# Fitting an antibody to the edge of a ferredoxin domain

A protein surface that mixes positive charges, negative charges and exposed nonpolar groups poses a chemical problem: its partner must satisfy all three while competing with water. Such a site lies on a 4Fe-4S ferredoxin-type domain-containing protein from a Deltaproteobacteria bacterium, and the binder is an antibody Fv. All structures here are computed, and every verdict on binding is a prediction drawn from them rather than a measurement.

Target sequence: MLRKEILIFSERCCGCLLCELICSATNRNAFSPEEAFISVRPDPRGAYFTVQRKEGCKGCGRCVEACPTGALVFEEAA

Starting antibody: VH: EVQLVESGGGLVRPGRSLRLSCTVSGFTFSDYSMSWVRQAPGKGLEWISFIRTKKKGGTKEYAASVKGRFTISRDDSKNIAYLQMNSLKTEDTAVYYCTREEKRRTGKYPHYLMDVWGQGTTVTVSS VL: DIQMTQSPSSLSASVGDRVTITCRTSQDILRFLAWYQQKPGKAPKLLIFDTSRLETGVPSRFSGSGSGTVFTLTISSLQPEDFAAYYCQQDLYWPTTFGQGTRLEIK

A model of the two together, with the target as the first chain:
Amino acid sequence: MLRKEILIFSERCCGCLLCELICSATNRNAFSPEEAFISVRPDPRGAYFTVQRKEGCKGCGRCVEACPTGALVFEEAA
Amino acid sequence: EVQLVESGGGLVRPGRSLRLSCTVSGFTFSDYSMSWVRQAPGKGLEWISFIRTKKKGGTKEYAASVKGRFTISRDDSKNIAYLQMNSLKTEDTAVYYCTREEKRRTGKYPHYLMDVWGQGTTVTVSS
Amino acid sequence: DIQMTQSPSSLSASVGDRVTITCRTSQDILRFLAWYQQKPGKAPKLLIFDTSRLETGVPSRFSGSGSGTVFTLTISSLQPEDFAAYYCQQDLYWPTTFGQGTRLEIK
Repeated sequence: MLRKEILIFSERCCGCLLCELICSATNRNAFSPEEAFISVRPDPRGAYFTVQRKEGCKGCGRCVEACPTGALVFEEAA
Repeated sequence: EVQLVESGGGLVRPGRSLRLSCTVSGFTFSDYSMSWVRQAPGKGLEWISFIRTKKKGGTKEYAASVKGRFTISRDDSKNIAYLQMNSLKTEDTAVYYCTREEKRRTGKYPHYLMDVWGQGTTVTVSS
Repeated sequence: DIQMTQSPSSLSASVGDRVTITCRTSQDILRFLAWYQQKPGKAPKLLIFDTSRLETGVPSRFSGSGSGTVFTLTISSLQPEDFAAYYCQQDLYWPTTFGQGTRLEIK
């Protein structure tokens, strides 16, 4: 169980997919973004992205480290 | 001056109880999480319990070695944190420290840091 | 629980020596690693947090490095006041855990 919380601010996401890549490499032993425990999808209207953590995510935080824009941040758990 | 002062240690028989107190001064106690850390004679440090600020839900955590036997609590109006220790065992013999956990952020990374420690109070559990 | 293993468990060194203490973790803790110093009969004192950042008042001869599962504390030129026990701690996972300690003694 983590002492830190991962928060998502999808409005800050630039769509680079680094979070998916590092998550799958770290947790699935593969560079396979579709196997990651985090997903980034374009909004159908094209204005921004939707970022979501999937079931199975243990909260290792590598995605926060990789994120350049602050769409994924650590916060201290309540 | 920021201070933490533990009290309530002593010699007790196995199976008995003690309550430790940590009296704080020099800072706003209600803004800080607190931990208890113990050190058996000649041994290293073992974290044993944590209590969050009441503003953040007052949640408590315990090491497996003490869970179910020890209870951490706090009284913010008195500036005291407590550790109730029940069903004491000889392996609970240690110096018990209370610590303040300061939240500090470095870039993306929030930390809990045990930045202030008390002097410790000694608990000896022996037949 | 995250196991924290320090090496060496003890060492003897002379004033002026360079000393390196290693902390290995059983899981990746990113950079959530702190170092504490404890002199005999005293409470521990925070030295380093966030792997490499010195706490206020800590001399610059202390440095920290590492990431993931391997971390080091280095003292570049030992002083008499540095003979103490040193502990690493991870603060990413519950329970927060300490290394078993490294005793640094005068040779």

Residues are numbered sequentially along each chain, without an antibody numbering scheme. The site joins the target's N-terminal segment, Met1 to Lys4, with its C-terminal region, Cys60 to Ala78. Each mutant is made from and compared with the parent, the best design so far.

## Light-chain CDR3 and heavy-chain CDR2

After light-chain D91Y, the binder is predicted to show a large loss in affinity. Asp91 forms a salt bridge with target Lys4 and hydrogen-bonds to it through the backbone. The tyrosine mutant has no reliable modelled pose, so its contacts are unknown, but a bulky, neutral ring is probably a poor replacement for the lysine's counter-charge.

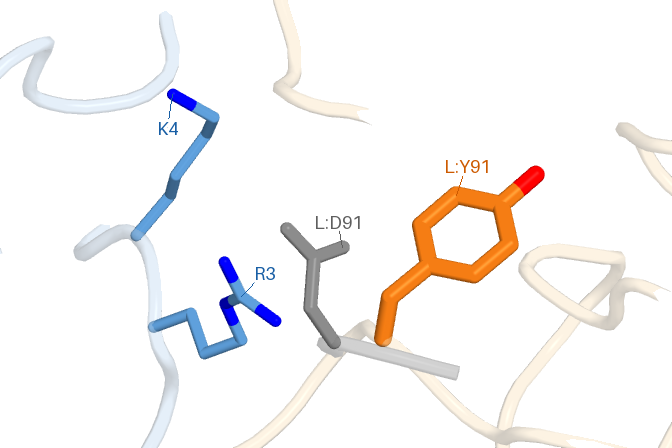
Light-chain D91Y near target Arg3 and Lys4, with the old side chain gray, the new one orange and target residues blue. Each close-up shows one of several predicted models, with close polar atoms joined by dashes; only those that persist from model to model count as bonds in the text.

Taken on its own, heavy-chain T59V appears binding-neutral in the model. Neither threonine nor the similarly shaped valine touches the target consistently, which may explain the tolerance. Heavy-chain Lys108 stops packing against target Val64, at no evident cost.

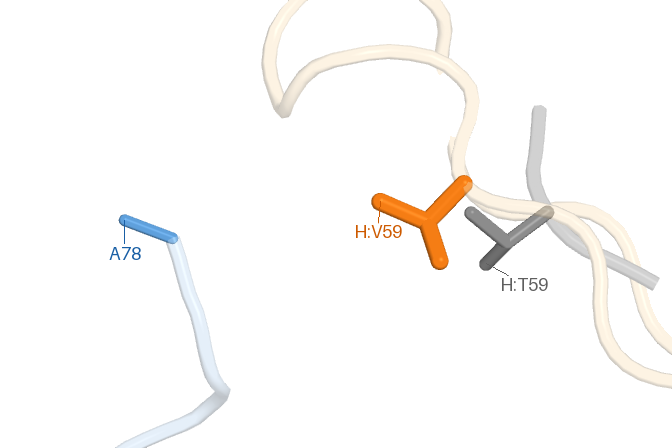
Heavy-chain T59V with target Ala78.

## Around target Arg62 and Phe74

Carrying heavy-chain K103F and light-chain D28S, the binder is essentially unchanged in predicted binding. Phe103 rests against target Glu76, which the lysine only grazes, and heavy-chain Lys56 gains a salt bridge to that glutamate. Ser28 gives up the aspartate's salt bridge to target Arg62. The effects may cancel, or both may be small.

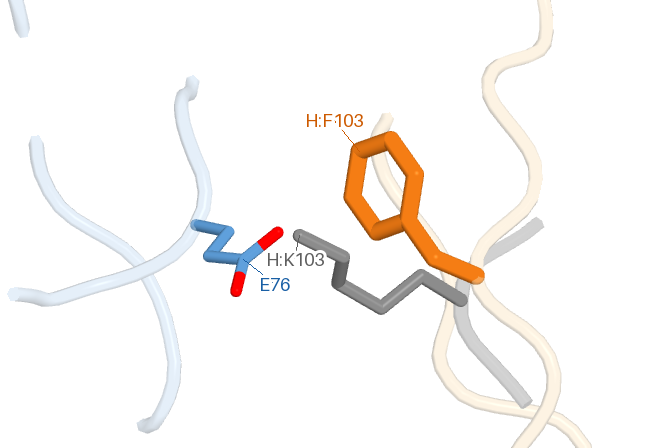
Heavy-chain K103F beside target Glu76.

With light-chain L30Q, predicted affinity falls below the parent's. Leu30 lies against target Gly61, Arg62 and Phe74. The mutant cannot be placed with confidence; a polar amide plausibly suits this patch less well than a branched hydrocarbon.

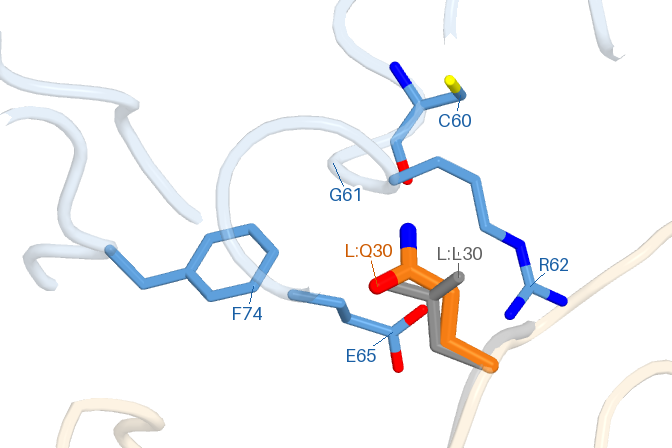
Light-chain L30Q, laid onto the parent's pose, with target Cys60, Gly61, Arg62, Glu65 and Phe74.

Light-chain F32Y appears neither to favor nor to disfavor computed binding. Both rings sit against target Lys4 and Phe74, suggesting room for the hydroxyl, although heavy-chain Lys108 and Tyr109 lose their packing on target Val64 and Phe74, respectively. The starting design remains the parent.

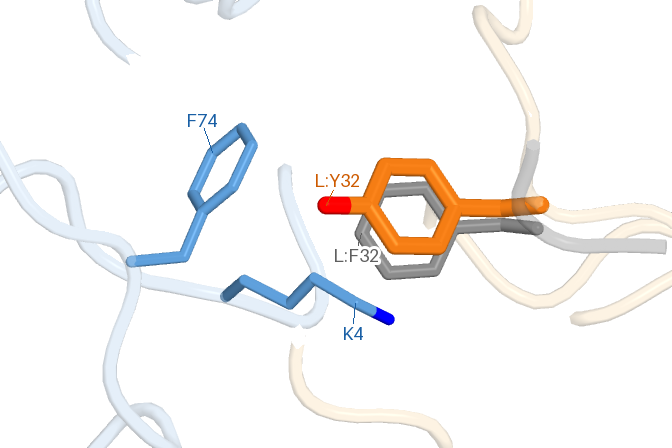
Light-chain F32Y with target Lys4 and Phe74.

Carrying light-chain D28H, the binder is improved in predicted binding and becomes the new parent. Histidine packs against target Arg62 in place of the aspartate's salt bridge. Exposed ion pairs often yield little because both partners must shed water, so a ring lying along the arginine may be worth more. Other shifts could contribute: light-chain Asp91 gains a salt bridge to target Arg3, and heavy-chain Tyr112 a hydrogen bond to the backbone of target Ala78.

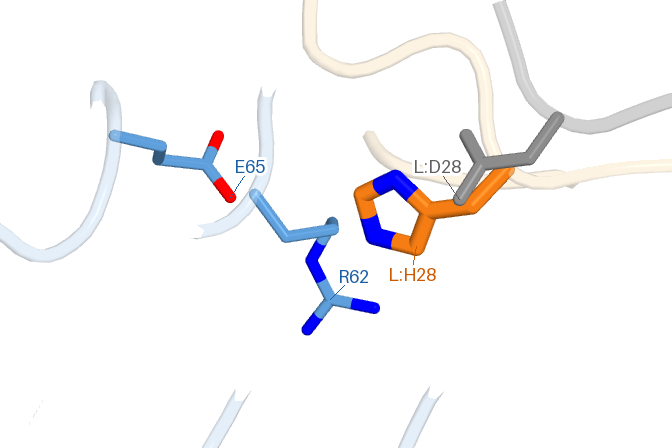
Light-chain D28H with target Arg62 and Glu65.

After heavy-chain R105G and light-chain F32I together, the binder is expected to lose much of its affinity. In the parent, Arg105 hydrogen-bonds to the backbone of target Phe74, while Phe32 covers that residue and target Lys4. The mutant removes both the donor and the aromatic ring and yields no dependable pose. Either substitution could be responsible.

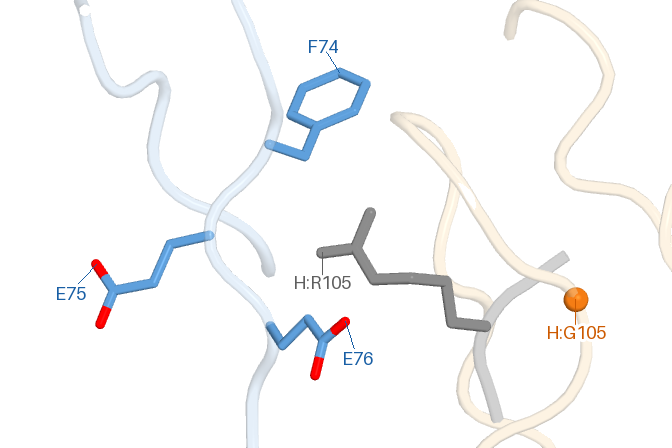
Heavy-chain R105G with target Phe74, Glu75 and Glu76.

Combined, heavy-chain R105Y and light-chain L30G appear to disfavor binding in the model. Tyr105 loses the arginine's hydrogen bond and finds no lasting partner. Gly30 merely brushes target Cys60, where leucine spans target Gly61, Arg62, Glu65 and Phe74. New packing elsewhere apparently fails to compensate, and the two losses cannot be separated here.

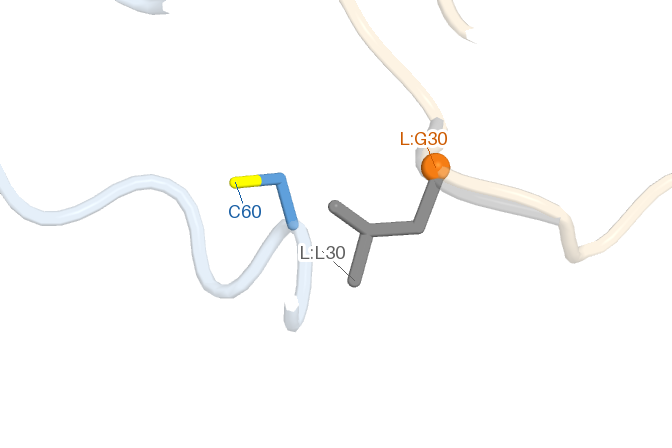
Light-chain L30G near target Cys60, with the parent laid onto the mutant's pose.

## Charged residues on the target's flanks

Carrying heavy-chain Y112E, the binder is about level with the parent in predicted binding. Tyrosine packs on target Arg3 and Ala78 and hydrogen-bonds to the latter's backbone. Glutamate instead forms a salt bridge with Arg3, while light-chain Asp91 loses its own bridge to that arginine. One acidic partner seems simply to replace another, and the substitution is not kept.

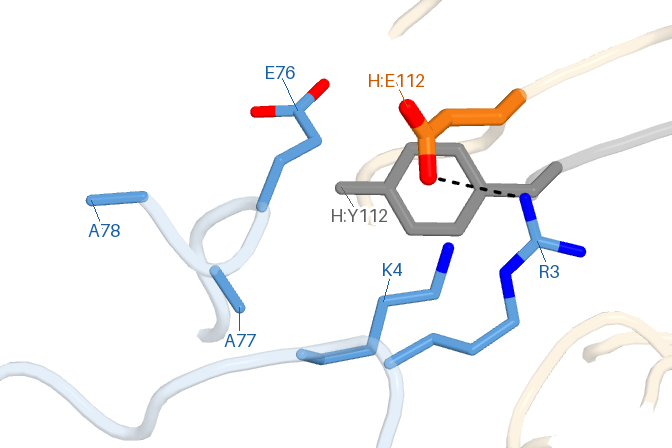
Heavy-chain Y112E with target Arg3, Lys4, Glu76, Ala77 and Ala78.

After light-chain H28E, the binder shows a predicted loss in affinity. Glutamate restores a salt bridge to target Arg62 at the expense of the histidine's packing. Both acids thus rank below histidine here, suggesting that a ring serves this arginine better than an opposite charge does.

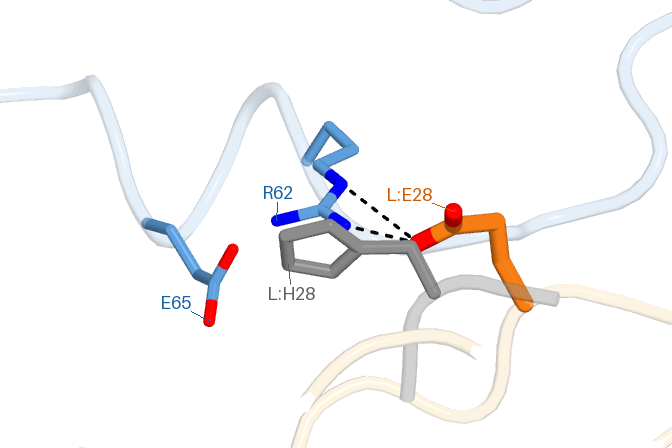
Light-chain H28E with target Arg62 and Glu65.

By itself, heavy-chain K103Y appears neutral for modelled binding. Lysine packs on target Glu76 and Ala78 and hydrogen-bonds to the Ala78 backbone; tyrosine moves both kinds of contact to target Ala77. Neighboring bonds also rearrange, so the target's tail may offer several equivalent fits. The parent still carries only light-chain D28H.

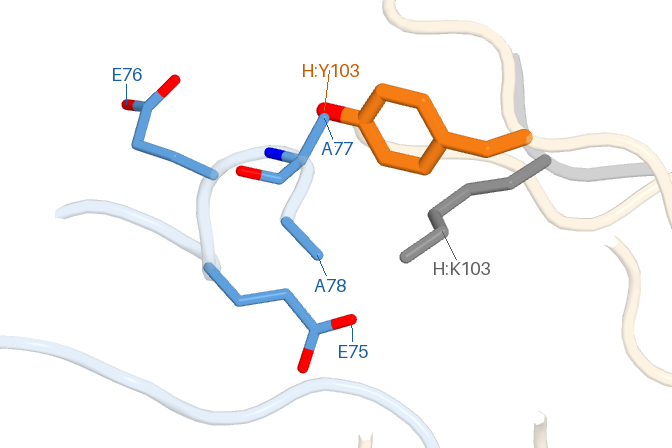
Heavy-chain K103Y with target Glu75, Glu76, Ala77 and Ala78.

## Heavy-chain CDR3 and its light-chain neighbors

Carrying heavy-chain G107W, the binder is improved in computed binding, and this mutant becomes the parent. Glycine makes no consistent contact, whereas the broad indole lies on the target loop at Pro68 and Thr69. Adjacent heavy-chain Lys108 also gains packing on target Val64, Gly70 and Val73. The added buried surface probably outweighs contacts lost at target Arg3 and Ala78.

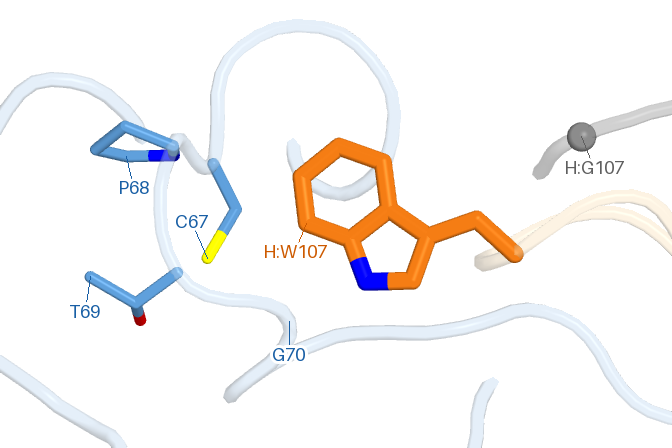
Heavy-chain G107W with target Cys67, Pro68, Thr69 and Gly70.

After heavy-chain Y112E and light-chain T96P, the binder shows a predicted gain in affinity, and both are carried forward. Glu112 exchanges the tyrosine's packing on target Arg3 and Lys4 for a salt bridge to Arg3, though it sits close to the like charge of target Glu76. Pro96, like threonine, scarcely reaches Arg3. Proline may stiffen its loop, or Glu112 may count for more now that light-chain Asp91 no longer pairs with Arg3. Y112E was neutral in an earlier parent and T96P is never tested alone, so neither can take the credit.

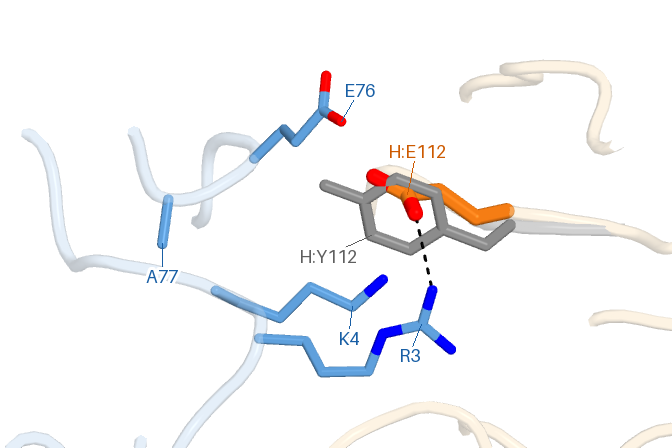
Heavy-chain Y112E with target Arg3, Lys4, Glu76 and Ala77.

On its own, light-chain L30I appears binding-neutral in the prediction, and leucine stays. Isoleucine loses touch with target Arg62 but still covers target Gly61, Glu65 and Phe74, consistent with a need for nonpolar bulk more than an exact shape.

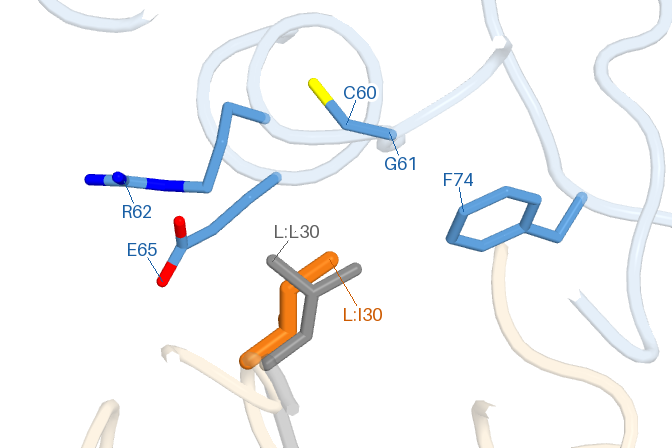
Light-chain L30I with target Cys60, Gly61, Arg62, Glu65 and Phe74.

Carrying heavy-chain R105H, the binder is severely impaired in predicted binding. In this parent, arginine both hydrogen-bonds to the backbone of target Phe74 and forms a salt bridge with target Glu75. The shorter, mostly uncharged histidine manages only a hydrogen bond to Glu75, and heavy-chain Trp107 slips off target Thr69. Arginine's reach and charge probably both matter, although the contacts do not explain why the earlier mutant containing Tyr105 loses less.

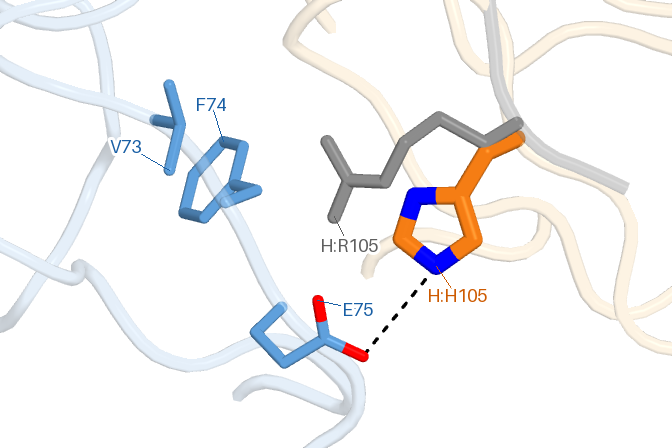
Heavy-chain R105H with target Val73, Phe74 and Glu75.

After light-chain L30G alone, the binder is expected to bind less tightly than the parent. Glycine gains a backbone hydrogen bond to target Glu65 but gives up all of the leucine's packing. One polar contact seemingly cannot replace the nonpolar cover.

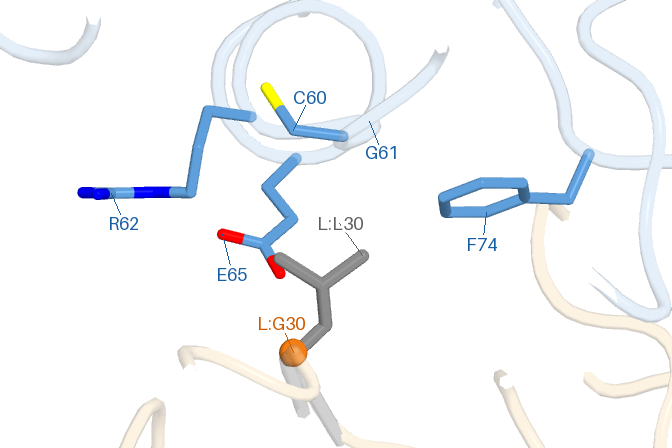
Light-chain L30G with target Cys60, Gly61, Arg62, Glu65 and Phe74.

## The interface as a whole

The best design carries heavy-chain G107W and Y112E with light-chain D28H and T96P. It is predicted to bind far better than the starting antibody, and its interface is modelled with confidence.

Final antibody: VH: EVQLVESGGGLVRPGRSLRLSCTVSGFTFSDYSMSWVRQAPGKGLEWISFIRTKKKGGTKEYAASVKGRFTISRDDSKNIAYLQMNSLKTEDTAVYYCTREEKRRTWKYPHELMDVWGQGTTVTVSS VL: DIQMTQSPSSLSASVGDRVTITCRTSQHILRFLAWYQQKPGKAPKLLIFDTSRLETGVPSRFSGSGSGTVFTLTISSLQPEDFAAYYCQQDLYWPPTFGQGTRLEIK

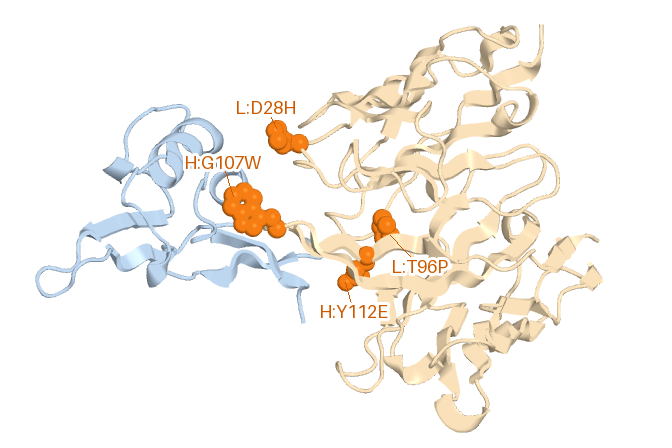
The final complex, with the target pale blue, the binder pale orange and side chains that differ from the start as orange spheres.

The predictions favor nonpolar cover around target Phe74: leucine or isoleucine at light-chain position 30 and an aromatic ring at light-chain 32. They also favor tryptophan at heavy-chain 107 over the target's Pro68 loop, and histidine at light-chain 28 against target Arg62. Two charged residues appear to anchor this packing, light-chain Asp91 at target Lys4 and heavy-chain Arg105 at target Phe74 and Glu75. Heavy-chain Lys108 and light-chain Trp94 hydrogen-bond to the target backbone, but their importance is untested.

Heavy-chain positions 59 and 103 seem tolerant, and heavy-chain Glu112 is favored only in combination with light-chain Pro96 in the Trp107 background. The predictions argue against replacing either charged anchor, putting glycine or glutamine at light-chain 30, or trading the histidine at light-chain 28 for an acid merely to gain a salt bridge.